# Reshaping a nanobody against a fungal DRBM domain-containing protein

The surface covered by the binder was a patch of beta strands and an adjoining loop, mixing exposed hydrophobic side chains with polar ones. It belonged to a DRBM domain-containing protein from Agaricomycetes, and the binder was a nanobody (VHH).

Target sequence, possibly one domain of the protein: MDFDARIGTYTFKPWSPLWGYLPQINEWGRGQVQWHVARVGGPDHVPQFQAVPIWYGQPLVQYTCWGYTKKAAKESAARAMALSGHC

Starting nanobody: QVQLQESGGGLVQTGGSLRLSCKASGRPSDIEIDAWSRQAPGKQREFVASIFTDTGGTYYSGSVKGRFTVSRDNAKETVYLQMNDLKPEDSAVYYCAAFVKVRVGGIPRFIDYWGRGTQVTVSS

Predicted starting complex, target first:
């Protein structure tokens, strides 16, 4: 099923320093959300990472996000998914 | 500017195997993600597998994991889907897709290209 065809029903809590969107997306997904994370630029001492969420094998390219760490990129992409209205 | 052509579909018995191919042309070096989807009559399209060109990372839906393998031969600009232990519920038209990153107003976005599909029919 296409992710963007869903009407989301999951209630997300706001981001906090101890609990972001990434753990909530993983809980919502129940093992069906995977992450492709790769370095896409920046010098070695300031690398830039790209994260693409994958849902049931579907690359959700519309939620691709970037960050200076792999975790930050994933957290940003998880936030985009959480706020989409489709979870 | 990417054209995709699937081949390798056909009729096979339950438990059998097929290998689908997806040949890319036009500007295939621009492809960042290749994927396979399928659609059975009366059902919504579903993705089954994807492969990223940067690291070769592969991802699968739970319904095909362990039975299907996606791979890419960069020299031939061809993506494969090896389908083993086929089941009647795998019967569908299989489409390959390619995702190319472009900039729209300086913002990176993906454009998707799709093949015409190849029929896979798994008999009991």
């Amino acid at each position: 099923m296409d992710f963007d065809a869903r009407i989301g029903t999951y209630t997300f809590k706001p981001w906090s320093p101890l609990w972001g969107y990434l753990p909530q997306i993983n809980e919502w997904g129940r093992g069906q959300v995977q992450w492709h994370v790769a370095r896409v630029g920046g010098p070695d001492h300031v690398p830039q990472f790209q994260a693409v969420p994958i849902w049931y094998g579907q690359p959700l390219v519309q939620y691709t996000c970037w960050g200076y760490t792999k975790k930050a990129a994933k957290e940003s992409a998880a936030r985009a998914m959480a706020l989409s209205g489709h979870c | 500017q990417v054209q995709l052509q699937e081949s390798g579909g056909g009729l096979v018995q339950t438990g059998g195997s097929l290998r689908l191919s997806c040949k890319a042309s036009g500007r295939p070096s621009d492809i960042e993600i290749d994927a396979w989807s399928r659609q059975a009559p009366g059902k919504q399209r579903e993705f089954v597998a994807s492969i990223f060109t940067d690291t070769g990372g592969t991802y699968y839906s739970g319904s095909v994991k362990g039975r299907f393998t996606v791979s890419r031969d960069n020299a031939k600009e061809t993506v494969y889907l090896q389908m083993n232990d086929l089941k009647p519920e795998d019967s569908a038209v299989y489409y390959c897709a390619a995702f190319v990153k472009v900039r729209v107003g300086g913002i990176p976005r993906f454009i998707d290209y799709w093949g015409r599909g190849t029929q896979v029919t798994v008999s009991s």

All structures and binding effects here were computed, so however plausible, they remain unmeasured predictions. Numbering runs sequentially along each chain rather than following an antibody scheme.

In each round, a script made replacements in the nanobody, and the variant was compared with the current lead, the best design so far.

## Round 1: Pro28Thr + Thr53Val + Phe110Leu

Pro28 in CDR1 and Thr53 in CDR2 had no lasting target contacts, while Phe110 in CDR3 rested on the target's Val61. Together, the replacements were predicted to diminish binding greatly. The variant could not be placed reliably, leaving the cause unresolved, and the starting design remained the lead.

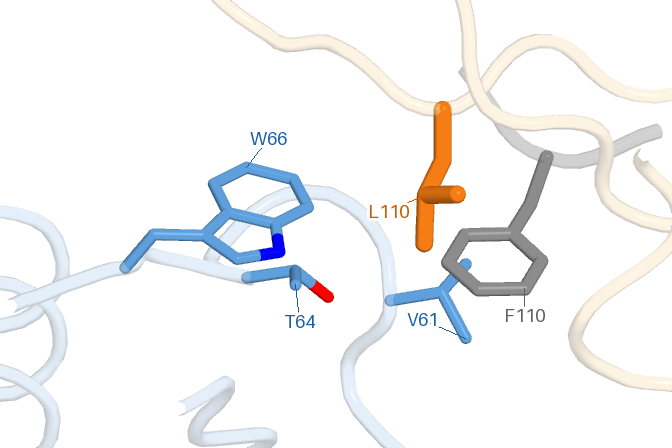
Phe110Leu beside the target's Val61, Thr64 and Trp66, with the old side chain gray, the new one orange and target residues blue. Here and below, any dashes link polar atoms that lie close in one sampled model; the text counts only contacts that most of the models share.

## Round 2: Lys101Arg + Pro108Arg

In CDR3, Lys101 hydrogen-bonded to the target's Gln50, and Pro108 lay against its Trp66. This variant was expected to be a weaker binder. Both arginines preserved those contacts, and Arg108 added a hydrogen bond to the target's Gln48, but Ser50 lost its bond to the target's Gly57 backbone. Giving up proline's rigidity may have loosened the loop.

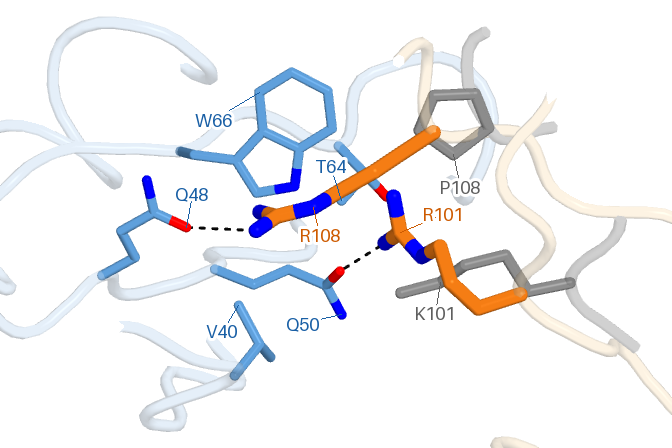
Pro108Arg and Lys101Arg near the target's Gln48, Gln50 and Trp66.

## Round 3: Asp54His + Thr55His

Both CDR2 residues touched the target's His36, with Asp54 also hydrogen-bonding to it. A large drop in binding was predicted. His54 bonded to that histidine through a backbone atom and reached the target's Val40, while His55 moved onto its Ala38. Two neighboring rings may have crowded this part of the strand.

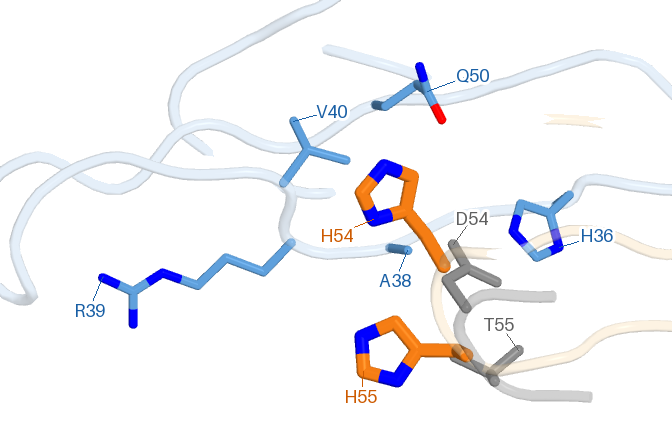
Asp54His and Thr55His by the target's His36, Ala38 and Val40.

## Round 4: Phe99His

Phe99 in CDR3 covered the target's Pro59 and Val61. Histidine here was predicted to diminish binding. It retained only the valine contact, and Tyr59 lost its hydrogen bond to the target's His36. In this setting, a smaller, more polar ring probably covered the hydrophobic loop less well.

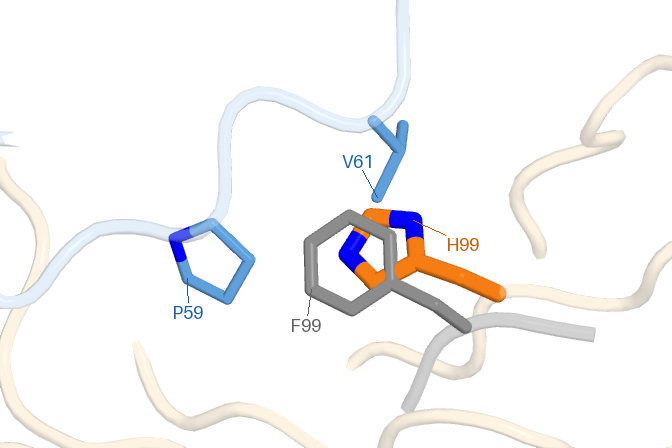
Phe99His opposite the target's Pro59 and Val61.

## Round 5: Ile33Leu + Phe110Leu

Ile33 in CDR1 leaned on the target's Pro59, and Phe110 on its Val61. The double leucine variant was expected to be a much weaker binder, and no dependable binding arrangement emerged. Both positions stayed hydrophobic, so altered shape may have mattered, though neither could be singled out.

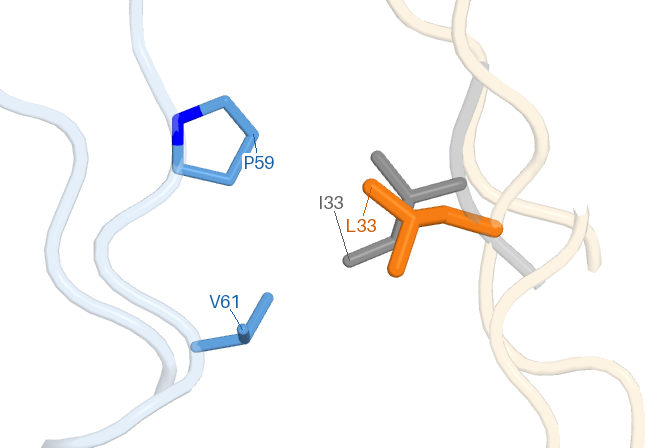
Ile33Leu near the target's Pro59 and Val61.

## Round 6: Ser50Phe + Phe52Ser + Phe110Ala

Ser50 in CDR2 bonded to the target's Gly57 backbone and touched its Pro59. Nearby, Phe52 spanned the target's His36, Val52 and Ile54, while Phe110 met its Val61. These replacements were predicted to diminish binding severely, and the complex could not be modelled with confidence. Removing two aromatic contacts while forcing a ring into a serine's space probably spoiled the fit.

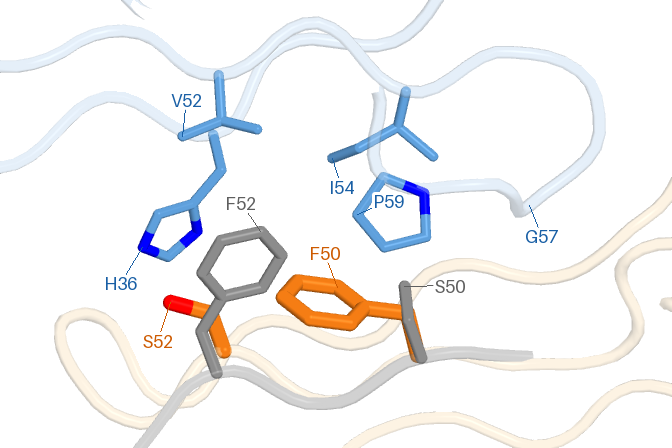
Ser50Phe and Phe52Ser, overlaid on the earlier pose, with the target's His36, Val52, Ile54, Gly57 and Pro59.

## Round 7: Phe110Tyr

This replacement added a hydroxyl to the ring touching the target's Val61. Predicted binding was essentially unchanged, so the lead stood. Tyr110 kept that contact and hydrogen-bonded to the target's Gln50. An exposed hydrogen bond often earns little because both partners must first give up water.

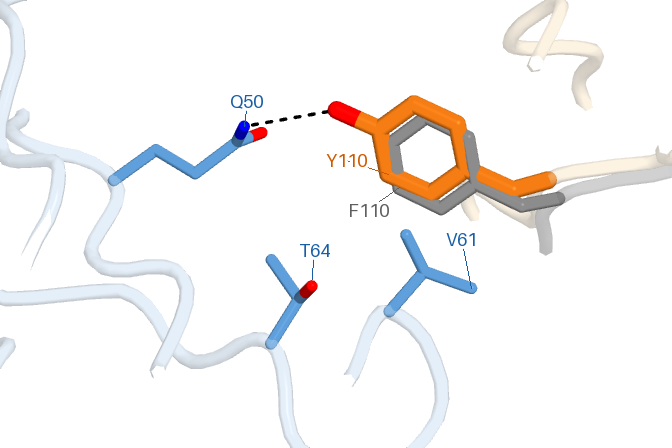
Phe110Tyr with the target's Gln50, Val61 and Thr64.

## Round 8: Phe99Trp

The ring over the target's Pro59 and Val61 was enlarged. Tryptophan was predicted to boost binding, and this variant became the current lead. Its partners were unchanged, suggesting that the broad indole simply covered them more fully. Proline rings commonly nestle against aromatic faces.

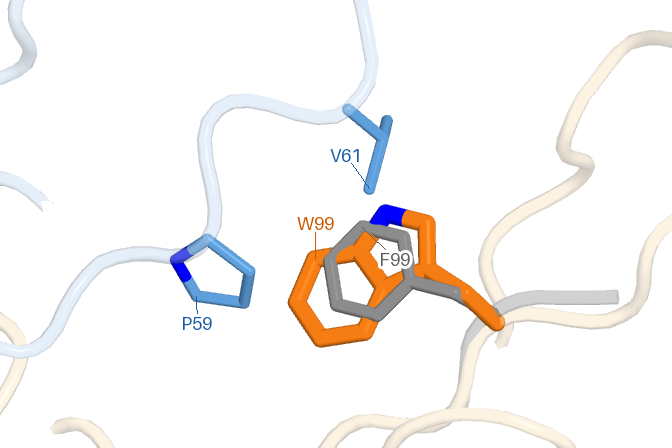
Phe99Trp against the target's Pro59 and Val61.

## Round 9: Asp54Glu + Pro108Arg + Phe110Leu

Asp54, Pro108 and Phe110 contacted the target's His36, Trp66 and Val61, respectively. The result was expected to be a weaker binder than the Trp99 lead. Glu54 left the histidine and only grazed the target's Arg39, Arg108 stayed on its Trp66, and Leu110 moved to its Thr64 and Trp66. The binder's Glu32 also bonded to the target's Gln50. The new contacts apparently did not repay those lost.

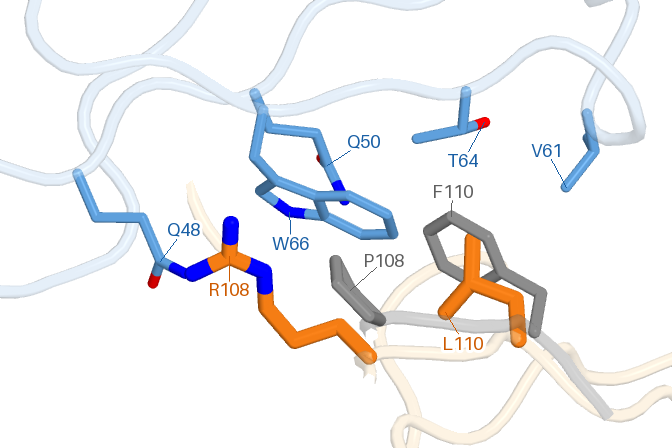
Phe110Leu and Pro108Arg near the target's Val61, Thr64 and Trp66, with the old binder overlaid on the new pose.

## Round 10: Ile33Leu + Tyr59Leu + Lys101Ser

Ile33 touched the target's Pro59, and Lys101 bonded to its Gln50. Tyr59 in CDR2 lay across the target's Gln34, His36 and Ile54, hydrogen-bonding to the histidine. Predicted binding fell sharply, with no trustworthy placement of the nanobody. Leucine lacks tyrosine's ring and hydroxyl, and serine lacks lysine's reach, so several anchors may have gone at once.

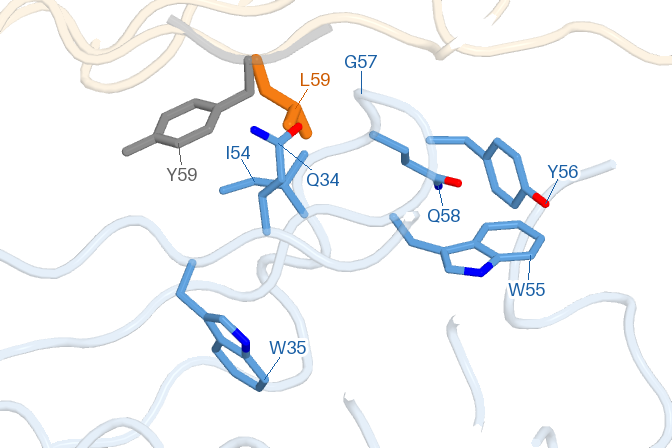
Tyr59Leu, overlaid on the earlier pose, near the target's Gln34, Trp35 and Ile54.

## Round 11: Trp99His + Pro108Arg

Trp99 covered the target's Pro59 and Val61, and Pro108 met its Trp66. The pair was predicted to diminish binding. Arg108 kept its partner, but His99 held only the valine, and Glu32 again bonded to the target's Gln50. As in round 4, reduced coverage of the loop may have contributed.

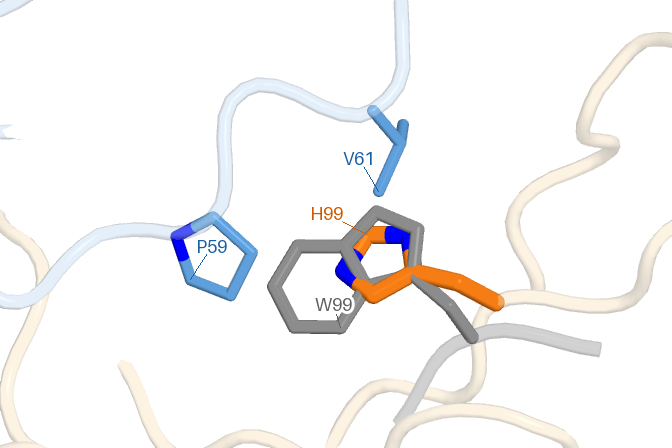
Trp99His beside the target's Pro59 and Val61.

## Round 12: Phe52Glu + Tyr59His + Trp99His

Phe52 and Tyr59 shared the surface around the target's His36 and Ile54, while Trp99 sat on its Pro59 and Val61. A far weaker binder was expected, and its position on the target remained uncertain. All three sites became more polar, and burying glutamate against hydrophobic strand residues would probably be costly.

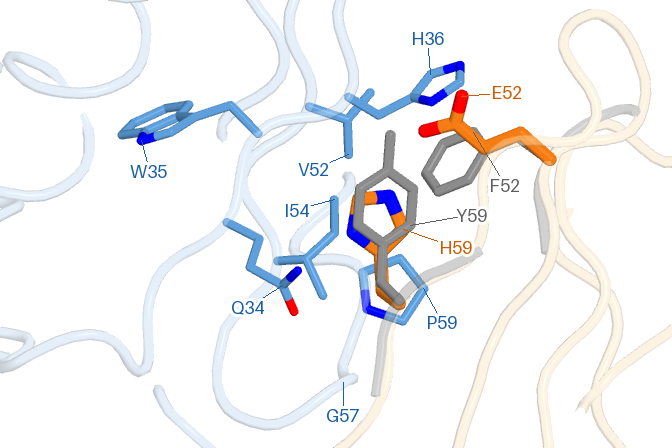
Tyr59His and Phe52Glu, overlaid on the earlier pose, with the target's His36, Val52 and Ile54.

## Round 13: Asp30Asn + Asp54Leu + Phe110Leu

Asp30 in CDR1 had no regular partner, Asp54 bonded to the target's His36, and Phe110 touched its Val61. The variant was expected to bind about as well as the lead, which was retained. The nanobody shifted, placing Leu54 on the target's Val40 and Leu110 on its Val61 and Thr64, with Glu32 bonding to its Gln50. Asn30 stayed clear. New hydrophobic contact may have offset the losses.

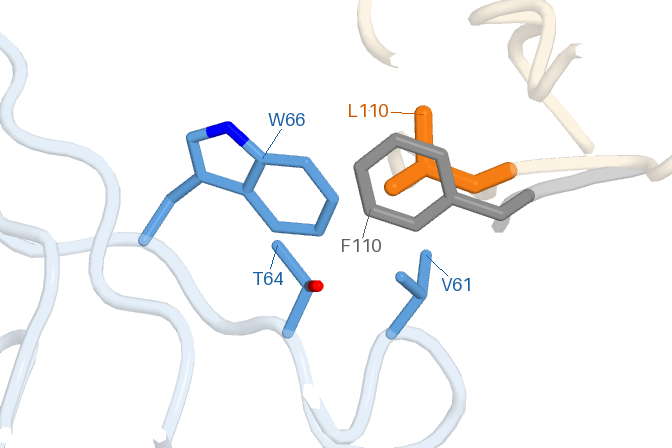
Phe110Leu by the target's Val61, Thr64 and Trp66, with the old binder overlaid on the new pose.

## Round 14: Asp54Glu + Thr55Asp + Tyr59Trp

All three original residues touched the target's His36, with Asp54 and Tyr59 hydrogen-bonding to it. No appreciable change in binding was predicted, and the lead stayed. Glu54 merely brushed the target's Ala38 and Arg39, but Asp55 took over bonding to the histidine. Trp59 covered the same residues as tyrosine, suggesting that another large aromatic could serve there.

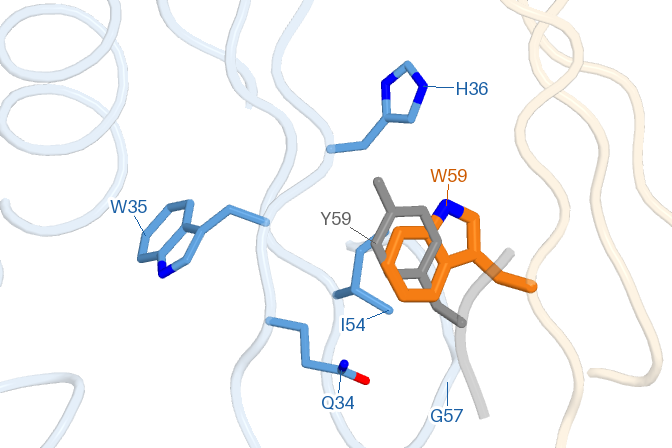
Tyr59Trp near the target's Gln34, His36 and Ile54.

## Round 15: Phe110Leu

Here the phenylalanine on the target's Val61 was replaced alone. This was predicted to diminish binding greatly. Leu110 touched the target's Val61 and Thr64, and Glu32 bonded to its Gln50, but Ile33 left its Pro59 and Ser50 lost its backbone bond. Similar changes accompanied the neutral result in round 13, so the contacts did not explain the size of this loss.

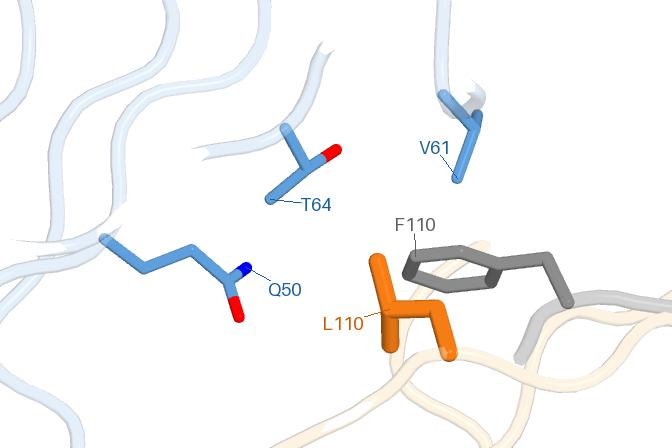
Phe110Leu with the target's Gln50, Val61 and Thr64.

## Round 16: Glu32Ala + Trp99His + Phe110Leu

In the lead, Glu32 in CDR1 had no persistent contact, Trp99 covered the target's Pro59 and Val61, and Phe110 touched the same valine. The combination was expected to be a stronger binder and became the current lead.

The nanobody shifted. His99 and Ile33 rested on the target's Val61, Leu110 reached its Thr64 and Trp66, and Phe52 met its Pro59. Ala32 only skimmed the target's Gln50, and Ser50 lost its contacts. His99 and Leu110 had each lowered predicted binding alone, so their value evidently depended on context. Three smaller side chains, with an acid removed, may have let the surfaces settle together differently.

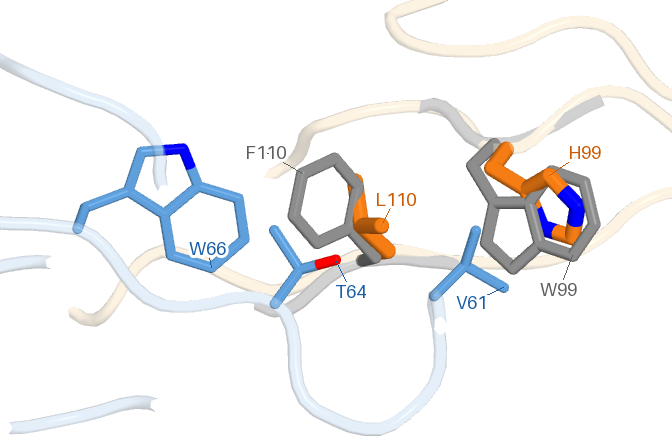
Phe110Leu and Trp99His near the target's Val61, Thr64 and Trp66, with the old binder overlaid on the new pose.

## Round 17: Asp54Glu + Ile107Arg + Arg109Lys

Asp54 now bonded to the target's His36 and Gln50 and touched its Ala38 and Val40. In CDR3, Ile107 had no steady partner and Arg109 grazed the target's Trp66. Predicted binding held level, leaving the lead in place. Glu54 kept only the valine contact, while Thr55 bonded to the histidine, perhaps compensating. Arg107 and Lys109 stayed peripheral, and Lys101 lost contact with the target's Trp66.

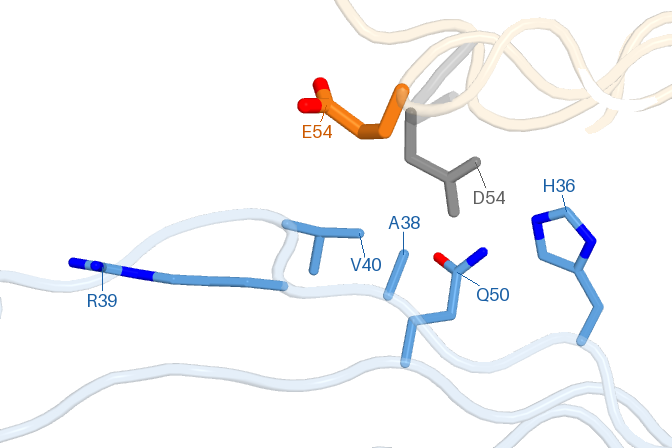
Asp54Glu beside the target's His36, Val40 and Gln50.

## Round 18: Asp54Glu + Lys101Arg

Asp54 had the same partners, and the lead's Lys101 bonded to the target's Gln48 and touched its Trp66. These replacements were predicted to boost binding and were carried forward. Glu54 again lay on the target's Val40, with Thr55 bonding to its His36. Arg101 spanned the target's Val40 and Trp66 and hydrogen-bonded to its Gln50.

Arginine's flat, charged tip can both pack and donate hydrogen bonds. The contrast with round 17 pointed toward it, but it was never tested alone and had accompanied a loss in round 2, so any benefit probably depended on its surroundings.

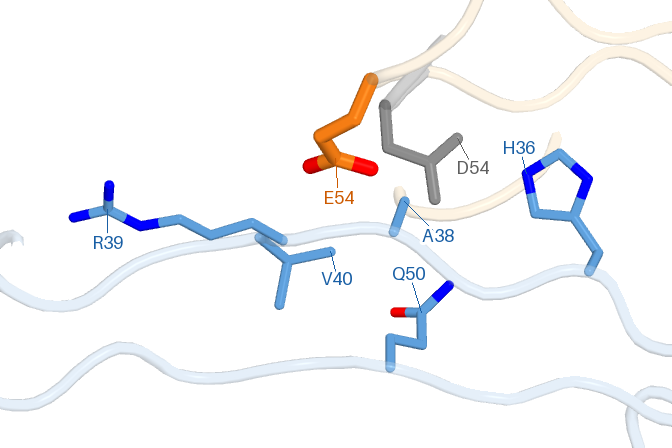
Asp54Glu near the target's His36, Ala38, Val40 and Gln50.

## The resulting design

The round 18 variant was the best overall, differing from the start by Glu32Ala + Asp54Glu + Phe99His + Lys101Arg + Phe110Leu. It was expected to be a much stronger binder, and its interface was modelled confidently.

Final nanobody: QVQLQESGGGLVQTGGSLRLSCKASGRPSDIAIDAWSRQAPGKQREFVASIFTETGGTYYSGSVKGRFTVSRDNAKETVYLQMNDLKPEDSAVYYCAAHVRVRVGGIPRLIDYWGRGTQVTVSS

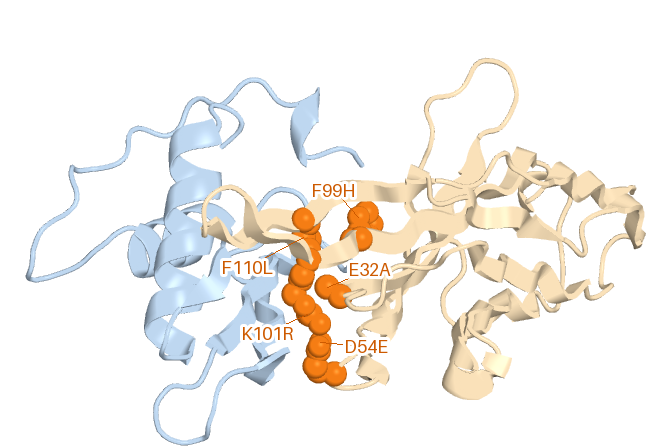
The final complex, with the target pale blue, the binder pale orange and side chains that differ from the start as orange spheres.

## What this target wants from a binder

The predictions favored large aromatics at binder positions 52 and 59, covering the target's His36, Val52, Ile54 and Pro59, with framework Phe47 against its Gln58 and Pro59. The target's His36 suited hydrogen-bonding partners, finally Thr55 and Tyr59. Toward its Val40, Gln50 and Trp66, the models preferred the long side chains of Glu54 and Arg101 together, with Pro108 and Leu110 also meeting the tryptophan.

Preferences around the target's Val61 depended on the pose. The original arrangement favored tryptophan at binder position 99 and an aromatic at 110. The shifted one favored Ala32, His99 and Leu110 as a set, with Ile33 on the valine.

The predictions argued against introducing His99 or Leu110 alone, or placing histidines at both 54 and 55. Variants carrying Leu33, Arg108, or smaller or more polar residues at 52 or 59 also fared poorly, although always alongside other replacements. An extra hydrogen bond was not enough to raise predicted binding, which seemed to depend more on how neighboring side chains fitted the surface together.